Nanobody variants against a Bacillota cupin

The binder covers a mostly β-strand surface of a cupin from Bacillota. The site takes in a strand near the N-terminus, a neighbouring patch of hydrophobic and small polar side chains, and bordering loops that carry several charges. The binder is a 125-residue nanobody (VHH), numbered sequentially along its chain rather than by an antibody scheme.

Target sequence, possibly one domain of the protein: MKITKIDLTRELPQETDFIFSEKPVQGARLGKSGNNLYICSPRRYKLYTDASDTVSFLEGSGHFKWARGEKDFTAGDTFLVQECGEYEINGACTFIVLRD

Starting design: EVQLVESGGGVVQPGGSLRLSCAASGFTFSSSTLYWYRQAAGIERELIAYITSGGTIANVDSVKGRFTISRDNSENTMYLQMNSLRAEDTGLYYCAREEILSNNPFGPRYSRIHWGQGTLVTVSS

Predicted starting complex, target first:
């Protein structure tokens, strides 16, 4: 179970590529484009993976939190999240979850 | 039965190059995310790079600019081109495959990881 900082060699989807829900999800503005998520969170957003998520931060700073670990992030960082189960992204931030 | 077979490891001098291959069978190669990991003695297995079915490539900082991952869907083979090798690159190199079992964009994401047996890379002067 590990969160690893990585460099992606692709351009991220733009905000305009996402279709946003009318109501907040976990207090966040949530958009989707296929399997990808765009999340603008004011404080805390929970995610779950037994596999892998690629998480790229566009704005803000904070920390990941999961069972027995924490890891800081800032805007411009990209991480591979593997086998974490439930994890939290804490802090006001905007990020994309790549699942394609 | 899923199989991943790494090859191309060997002994090389610092600054040298190697090309690793991962021959795959038993699954739909073109729709899978594929990974390279390495493990040095006494250390946990570490991610090196991955390539998705959609062509997204990611690398860790320690190999940035030196290693290039690629895939050939017609040959069911993934590659790792390793250039400018250093002593700290010595280790057992594994390929891995992620099988997506549930793809719910709003809910939990489930998958299974299949591992190869590894190919040994030794960089020594």
């Amino acid at each position: 179970m590990k969160i690893t900082k990585i460099d992606l060699t692709r351009e991220l989807p733009q905000e305009t590529d996402f279709i946003f829900s009318e109501k907040p999800v976990q207090g966040a503005r949530l958009g989707k484009s296929g399997n990808n998520l765009y999340i603008c969170s004011p404080r805390r957003y929970k995610l779950y993976t037994d596999a892998s998520d690629t998480v790229s931060f566009l704005e803000g700073s904070g920390h990941f939190k999961w069972a027995r670990g924490e890891k800081d992030f800032t805007a411009g960082d990209t991480f591979l999240v593997q086998e974490c189960g439930e994890y939290e992204i804490n802090g006001a931030c905007t990020f994309i979850v790549l699942r394609d | 039965e899923v199989q991943l077979v790494e090859s191309g490891g060997g002994v090389v001098q610092p600054g040298g190059s190697l090309r690793l291959s991962c021959a795959a069978s038993g699954f739909t190669f073109s729709s899978s995310t594929l990974y390279w990991y390495r493990q040095a003695a006494g250390i946990e297995r570490e991610l090196i790079a991955y390539i998705t079915s959609g062509g997204t490539i990611a690398n860790v900082d320690s190999v940035k600019g030196r290693f290039t991952i690629s895939r050939d869907n017609s040959e069911n083979t993934m590659y790792l081109q390793m250039n400018s090798l250093r002593a700290e690159d010595t280790g057992l190199y594994y390929c891995a495959r992620e099988e997506i079992l549930s793809n719910n964009p709003f809910g939990p994401r489930y998958s299974r990881i299949h591992w190869g047996q590894g190919t040994l890379v030794t960089v020594s002067s």

All structures and changes in binding are computed predictions, unconfirmed by measurement.

In the starting model, the binder's CDR2 pairs its backbone with target D7 and T9, while its Y50 lies against target I6 and L80. CDR3 spreads across target Y48 to S52 and reaches target K32, N35 and R99. The framework also takes part: binder Y37 hydrogen-bonds to target Q82, binder L47 rests on target L80, and binder K64 forms a salt bridge with target D7. Each design makes one replacement in the current lead, which at first is the starting design.

1. A58G, in CDR2. Computationally, the binder carrying A58G binds more favorably than the starting design. The alanine rests against target I6, whereas the glycine only grazes target I6 and D7. Position 58 lies between the two binder residues that pair with the target backbone, so removing the methyl group may let the chains settle together more easily. A58G is carried forward.

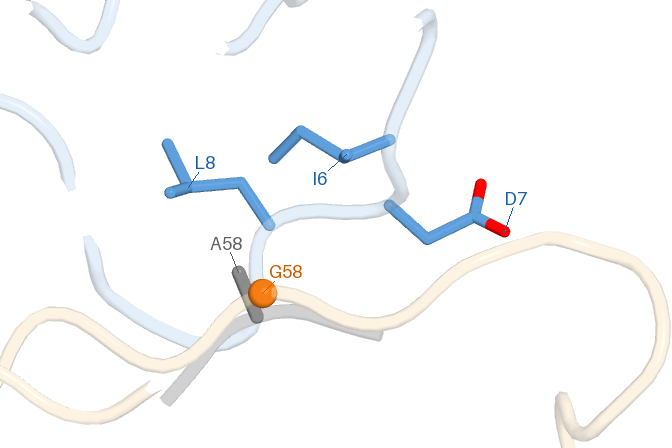
Close-up of A58G, with the old side chain in gray, the new residue in orange, and target I6, D7 and L8 in blue. Here and below, any dashes link polar atoms that lie close in one sampled model; only those that persist from model to model count as bonds in the text.

2. G58I, in CDR2. This variant's predicted engagement with the target fades sharply. The glycine's light contact with target I6 and D7 gives way to a model with no reliable binding pose. A bulky, β-branched side chain probably does not fit beside the paired backbones. The lead keeps G58.

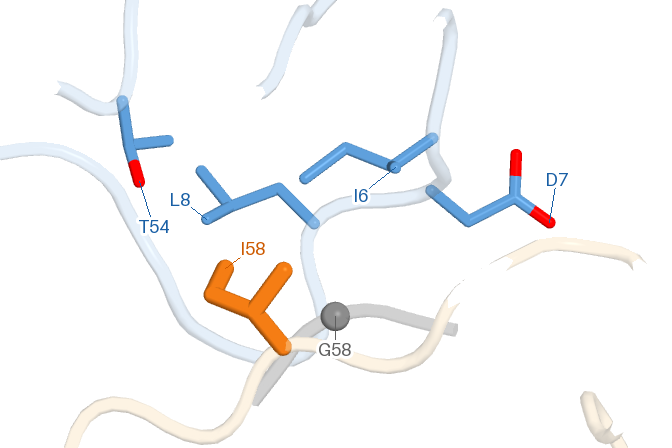
G58I with target I6, D7, L8 and T54.

3. I57T, in CDR2. Predicted outcome: binder likely looser than the current lead. Threonine preserves the backbone hydrogen bonds to target T9 but trades the isoleucine's packing on that residue for a side-chain hydrogen bond. Elsewhere, binder R109 loses its packing against target A51. Nonpolar contact seems worth more here than a polar bond that competes with water, and I57 stays.

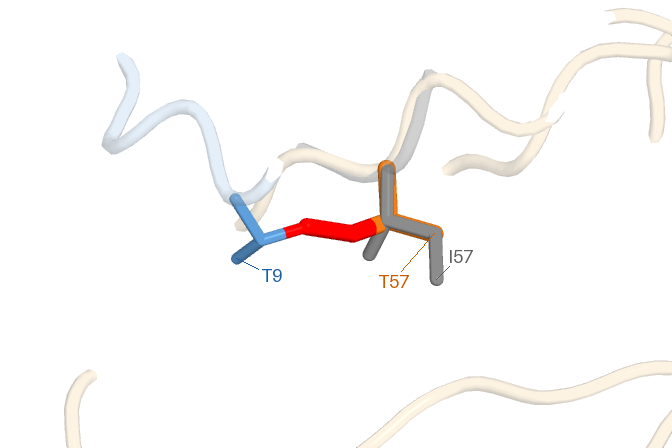
I57T with target T9.

4. G58L, in CDR2. Computationally, the binder carrying G58L binds far less favorably than the current lead. Where glycine skims target I6 and D7, leucine leaves the binder without a dependable placement. Leucine is not β-branched, so together with the alanine and isoleucine results this points to side-chain volume as the problem. G58 is retained.

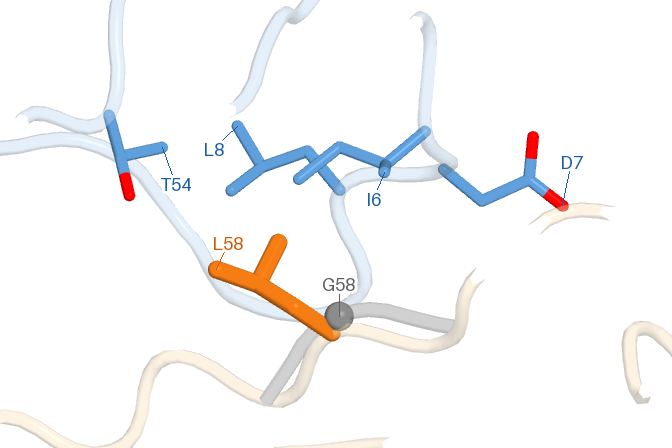
G58L with target I6, D7, L8 and T54.

5. R109E, in CDR3. The variant's modelled engagement falls steeply. In the lead, the arginine lies against target T49, A51 and R99, hydrogen-bonds to the backbone of target D50 and S52, and forms a salt bridge with target D53. The glutamate variant has no trustworthy pose. Although it removes a like-charge pairing with target R99, it plausibly loses reach and brings a negative charge near target D50 and D53. R109 stays.

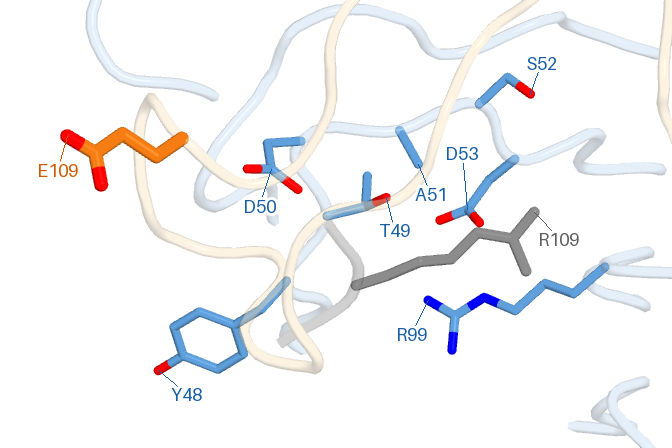
R109E overlaid on the earlier design's pose, with target Y48 to D53 and R99.

6. I113H, in CDR3. Predicted outcome: binder likely tighter than the current lead. The isoleucine has no consistent target contact, while the histidine settles against target E83. A polar ring that can donate hydrogen bonds is a reasonable partner for this acidic loop residue, and the added contact appears to outweigh the loss of a backbone hydrogen bond from binder I57 to target T9. The lead now carries A58G and I113H.

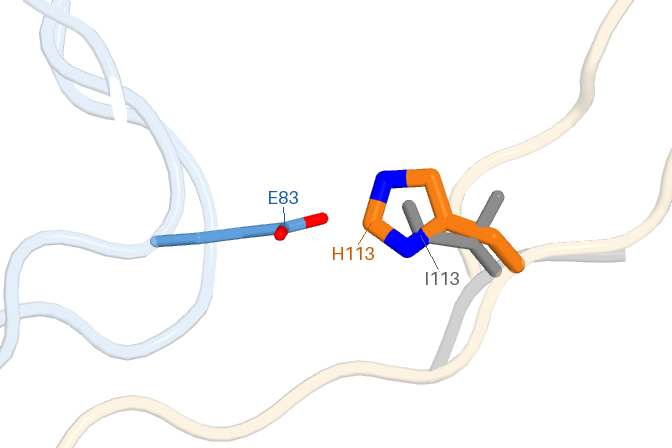
I113H with target E83.

7. T56V, in CDR2. Computationally, the binder carrying T56V binds much less favorably than the current lead. The threonine hydrogen-bonds to target R10 and lies against it; valine gives up both contacts and touches target L98 instead. The two side chains are nearly the same shape, which suggests that this polar spot needs the hydroxyl and accepts a methyl poorly in its place. T56 is retained.

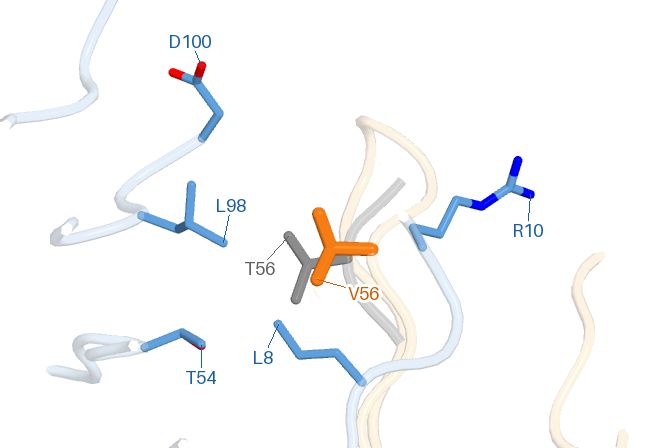
T56V with target L8, R10, T54, L98 and D100.

8. Y35P, in CDR1. Predicted engagement with the target weakens greatly. The tyrosine hydrogen-bonds to target S52, and with proline no convincing complex emerges. Proline removes the aromatic ring, the hydroxyl and the backbone NH at once, so this design cannot separate a lost contact from a disturbed nanobody fold. The lead is unchanged.

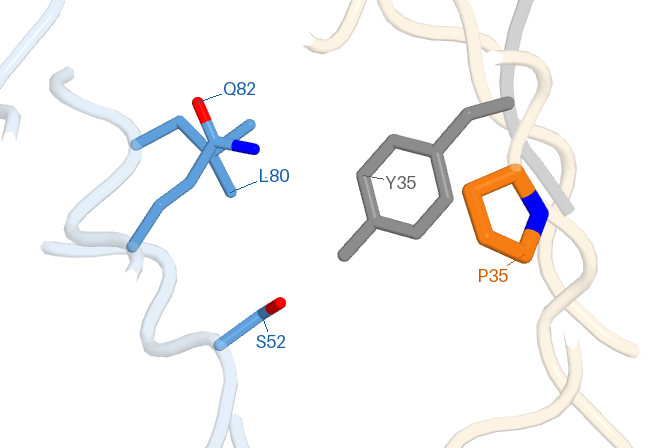
Y35P with target S52, L80 and Q82.

9. P105E, in CDR3. Predicted outcome: binder likely looser than the current lead. The proline's backbone hydrogen bond to target R99 is lost, and the glutamate forms a salt bridge with target K32. The new charge pair apparently does not compensate, perhaps because proline also holds the loop in a shape suited to the site. P105 stays.

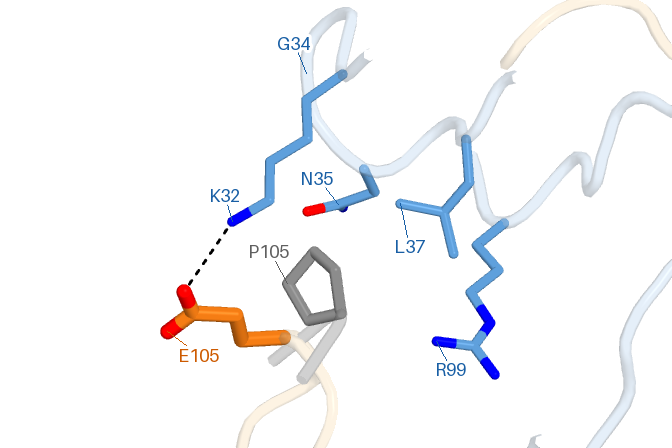
P105E with target K32, G34, N35, L37 and R99.

10. Y50G, in CDR2. Computationally, the binder carrying Y50G binds far less favorably than the current lead. The tyrosine covers target I6 and L80 and hydrogen-bonds to target T54, matching both the hydrophobic and polar parts of this patch. With glycine the binder cannot be placed with confidence, probably because a large gap opens in the interface. Y50 is retained.

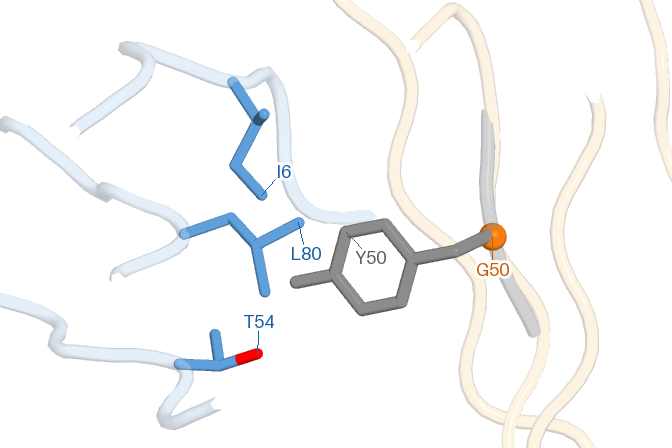
Y50G overlaid on the earlier design's pose, with target I6, T54 and L80.

11. T56A, in CDR2. The variant's engagement is predicted to fade. Alanine still leans on target R10 but cannot make the threonine's hydrogen bond to it. Nearby, binder I57 regains a backbone hydrogen bond to target T9, while binder T52 loses its bond to the backbone of target D100. The hydroxyl again seems to matter, and the surviving R10 contact may explain why alanine costs less than valine. T56 stays.

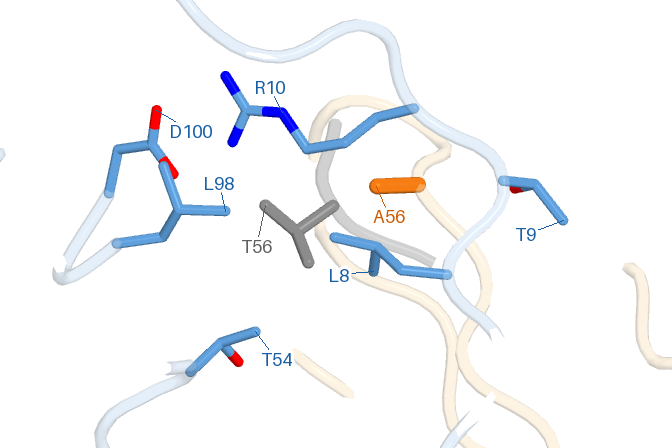
T56A with target L8, T9, R10, T54, L98 and D100.

12. G54R, in CDR2. Predicted outcome: binder likely much looser than the current lead. The glycine only brushes target R10 and D100, whereas arginine presses against D100. Binder T52 loses its hydrogen bond to the backbone of that residue, though binder I57 regains a backbone bond to target T9. An acidic neighbour is not enough: the long side chain may distort the CDR2 turn, and it brings positive charge near target R10. The lead keeps G54.

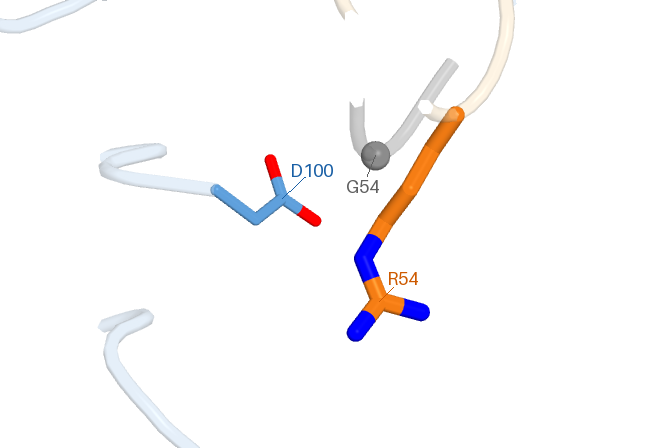
G54R with target D100.

13. Y35V, in CDR1. Computationally, the binder carrying Y35V binds far less favorably than the current lead. The side chain that hydrogen-bonds to target S52 is gone, and the model finds no reliable arrangement. Valine, unlike proline, keeps an ordinary backbone, so the result suggests that some part of the tyrosine side chain is needed. The replacement is dropped.

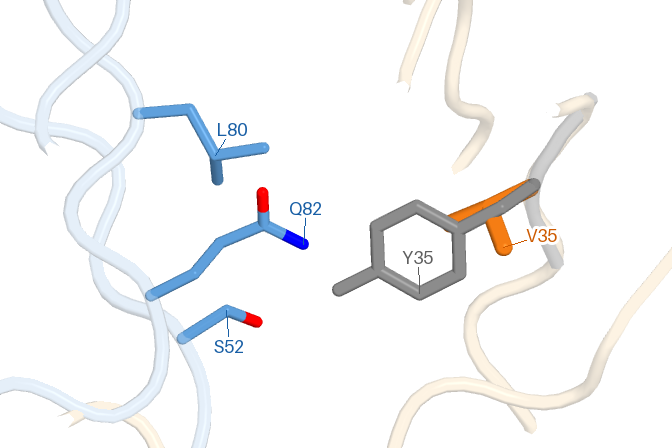
Y35V overlaid on the earlier design's pose, with target S52, L80 and Q82.

14. R109L, in CDR3. Modelled engagement drops sharply. In the current lead, the arginine pairs its backbone with target D50, lies along target R99 and hydrogen-bonds to the R99 backbone. The leucine variant's pose is uncertain. Since a neutral side chain fails as glutamate does, charge reversal alone is an insufficient explanation; arginine's length and hydrogen-bond donors probably both count. R109 is retained.

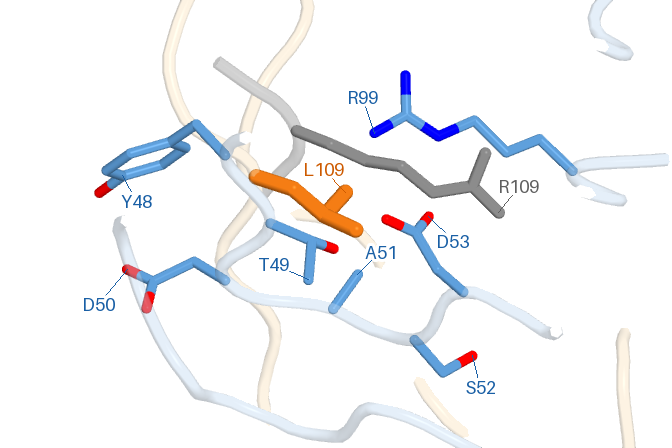
R109L overlaid on the earlier design's pose, with target Y48 to D53 and R99.

15. E98L, in CDR3. Predicted outcome: binder likely far looser than the current lead. The glutamate sits against target A51 and hydrogen-bonds to both the backbone and side chain of target S52. Leucine has similar bulk but cannot accept those bonds, and it yields no dependable complex. The carboxylate appears to anchor CDR3 here, and E98 stays.

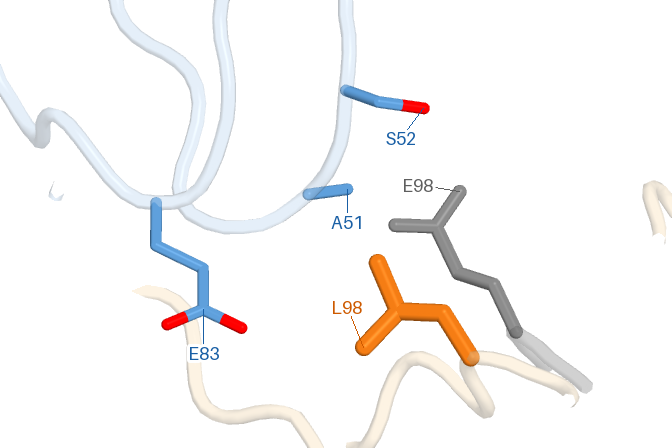
E98L overlaid on the earlier design's pose, with target A51, S52 and E83.

16. P105W, in CDR3. Computationally, the binder carrying P105W binds less favorably than the current lead. Tryptophan lies against target K32, but the backbone hydrogen bond to target R99 disappears. Two very different replacements thus make the same unprofitable trade, supporting the idea that proline's value lies in setting the loop's backbone. P105 is retained.

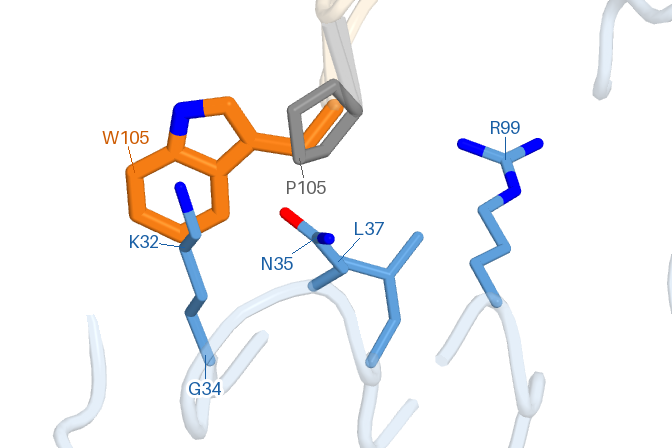
P105W with target K32, G34, N35, L37 and R99.

17. S111F, in CDR3. The variant's predicted engagement fades markedly. The serine tucks against target A51 and hydrogen-bonds to the backbone of target D50; with phenylalanine, no credible pose remains. The ring cannot make that bond and is probably too large for so close an approach to the target loop. S111 stays.

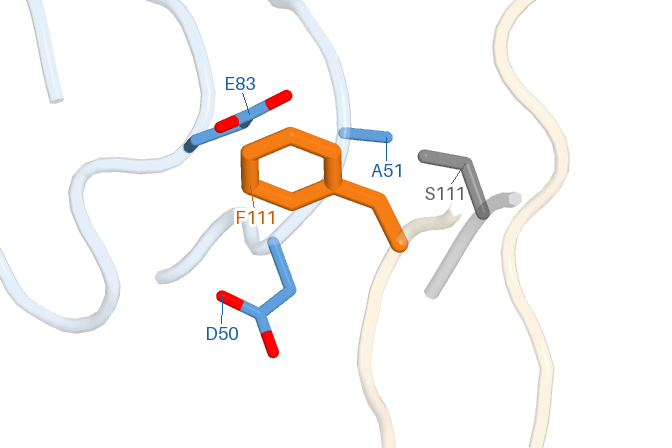
S111F overlaid on the earlier design's pose, with target D50, A51 and E83.

18. Y35F, in CDR1. Predicted outcome: binder likely much tighter than the current lead. Phenylalanine gives up the hydrogen bond to target S52 and makes only glancing contact with target S52, L80 and Q82. Binder T56 also shifts its packing from target R10 to target T54. These contacts do not explain so large a gain. One reading that also fits proline and valine is that the ring fills necessary space, while the hydroxyl costs more to bury than its bond returns. Y35F joins A58G and I113H in the lead.

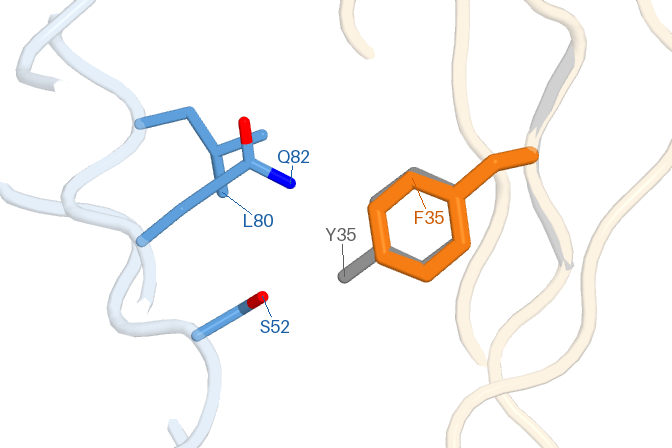
Y35F with target S52, L80 and Q82.

19. G54K, in CDR2. Computationally, the binder carrying G54K binds far less favorably than the current lead. The glycine's backbone hydrogen bond to target R10, present in this lead, gives way to lysine packing against target D100. Binder T52 exchanges its bond to the D100 backbone for a side-chain bond and packing, and binder T56 moves from target T54 back onto target R10. As with arginine, a long cationic side chain seems to unsettle the turn. G54 is retained.

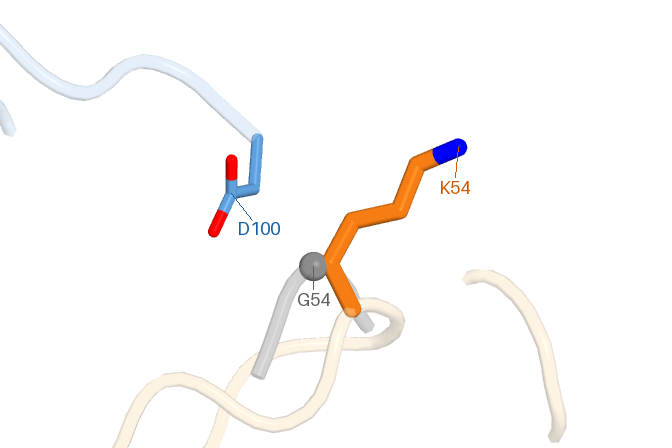
G54K with target D100.

The best design overall carries Y35F, A58G and I113H. It is predicted to bind far better than the starting design, and its interface is modelled with confidence.

Final design: EVQLVESGGGVVQPGGSLRLSCAASGFTFSSSTLFWYRQAAGIERELIAYITSGGTIGNVDSVKGRFTISRDNSENTMYLQMNSLRAEDTGLYYCAREEILSNNPFGPRYSRHHWGQGTLVTVSS

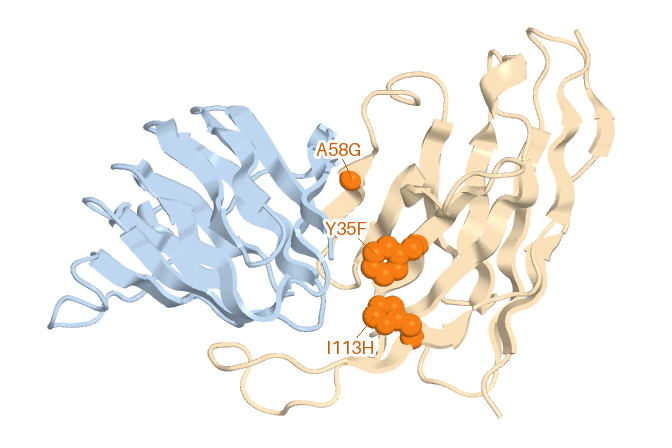
The whole final complex, with the target in pale blue, the binder in pale orange, and the replacements Y35F, A58G and I113H as orange spheres.

Against this target, the predictions favor a CDR2 that fits closely along the N-terminal strand, with binder I57 and N59 pairing backbones with target T9 and D7. They favor glycine at binder positions 54 and 58, a threonine at 56 to hydrogen-bond to target R10, and a hydrophobic side chain at 57. Beside this segment, they favor aromatic binder residues: Y50 over target I6 and L80, and a ring without a hydroxyl at 35.

In the binder's CDR3, the predictions favor a carboxylate at 98 for target S52, proline at 105, arginine at 109 by target D50 and R99, and a small hydroxyl-bearing residue at 111. They also favor histidine at 113, which both touches and hydrogen-bonds to target E83 in the final model. Binder Y37, L47, T52, N59, K64, F106, P108 and Y110 make contacts too, but their side-chain preferences are untested.

The predictions argue against adding bulk at binder positions 54, 58 or 111, removing the rings at 35 or 50, and putting nonpolar side chains at 56, 98 or 109. They also caution against choosing a replacement only because an opposite charge lies nearby: at binder positions 54, 105 and 109, such replacements all weaken predicted binding.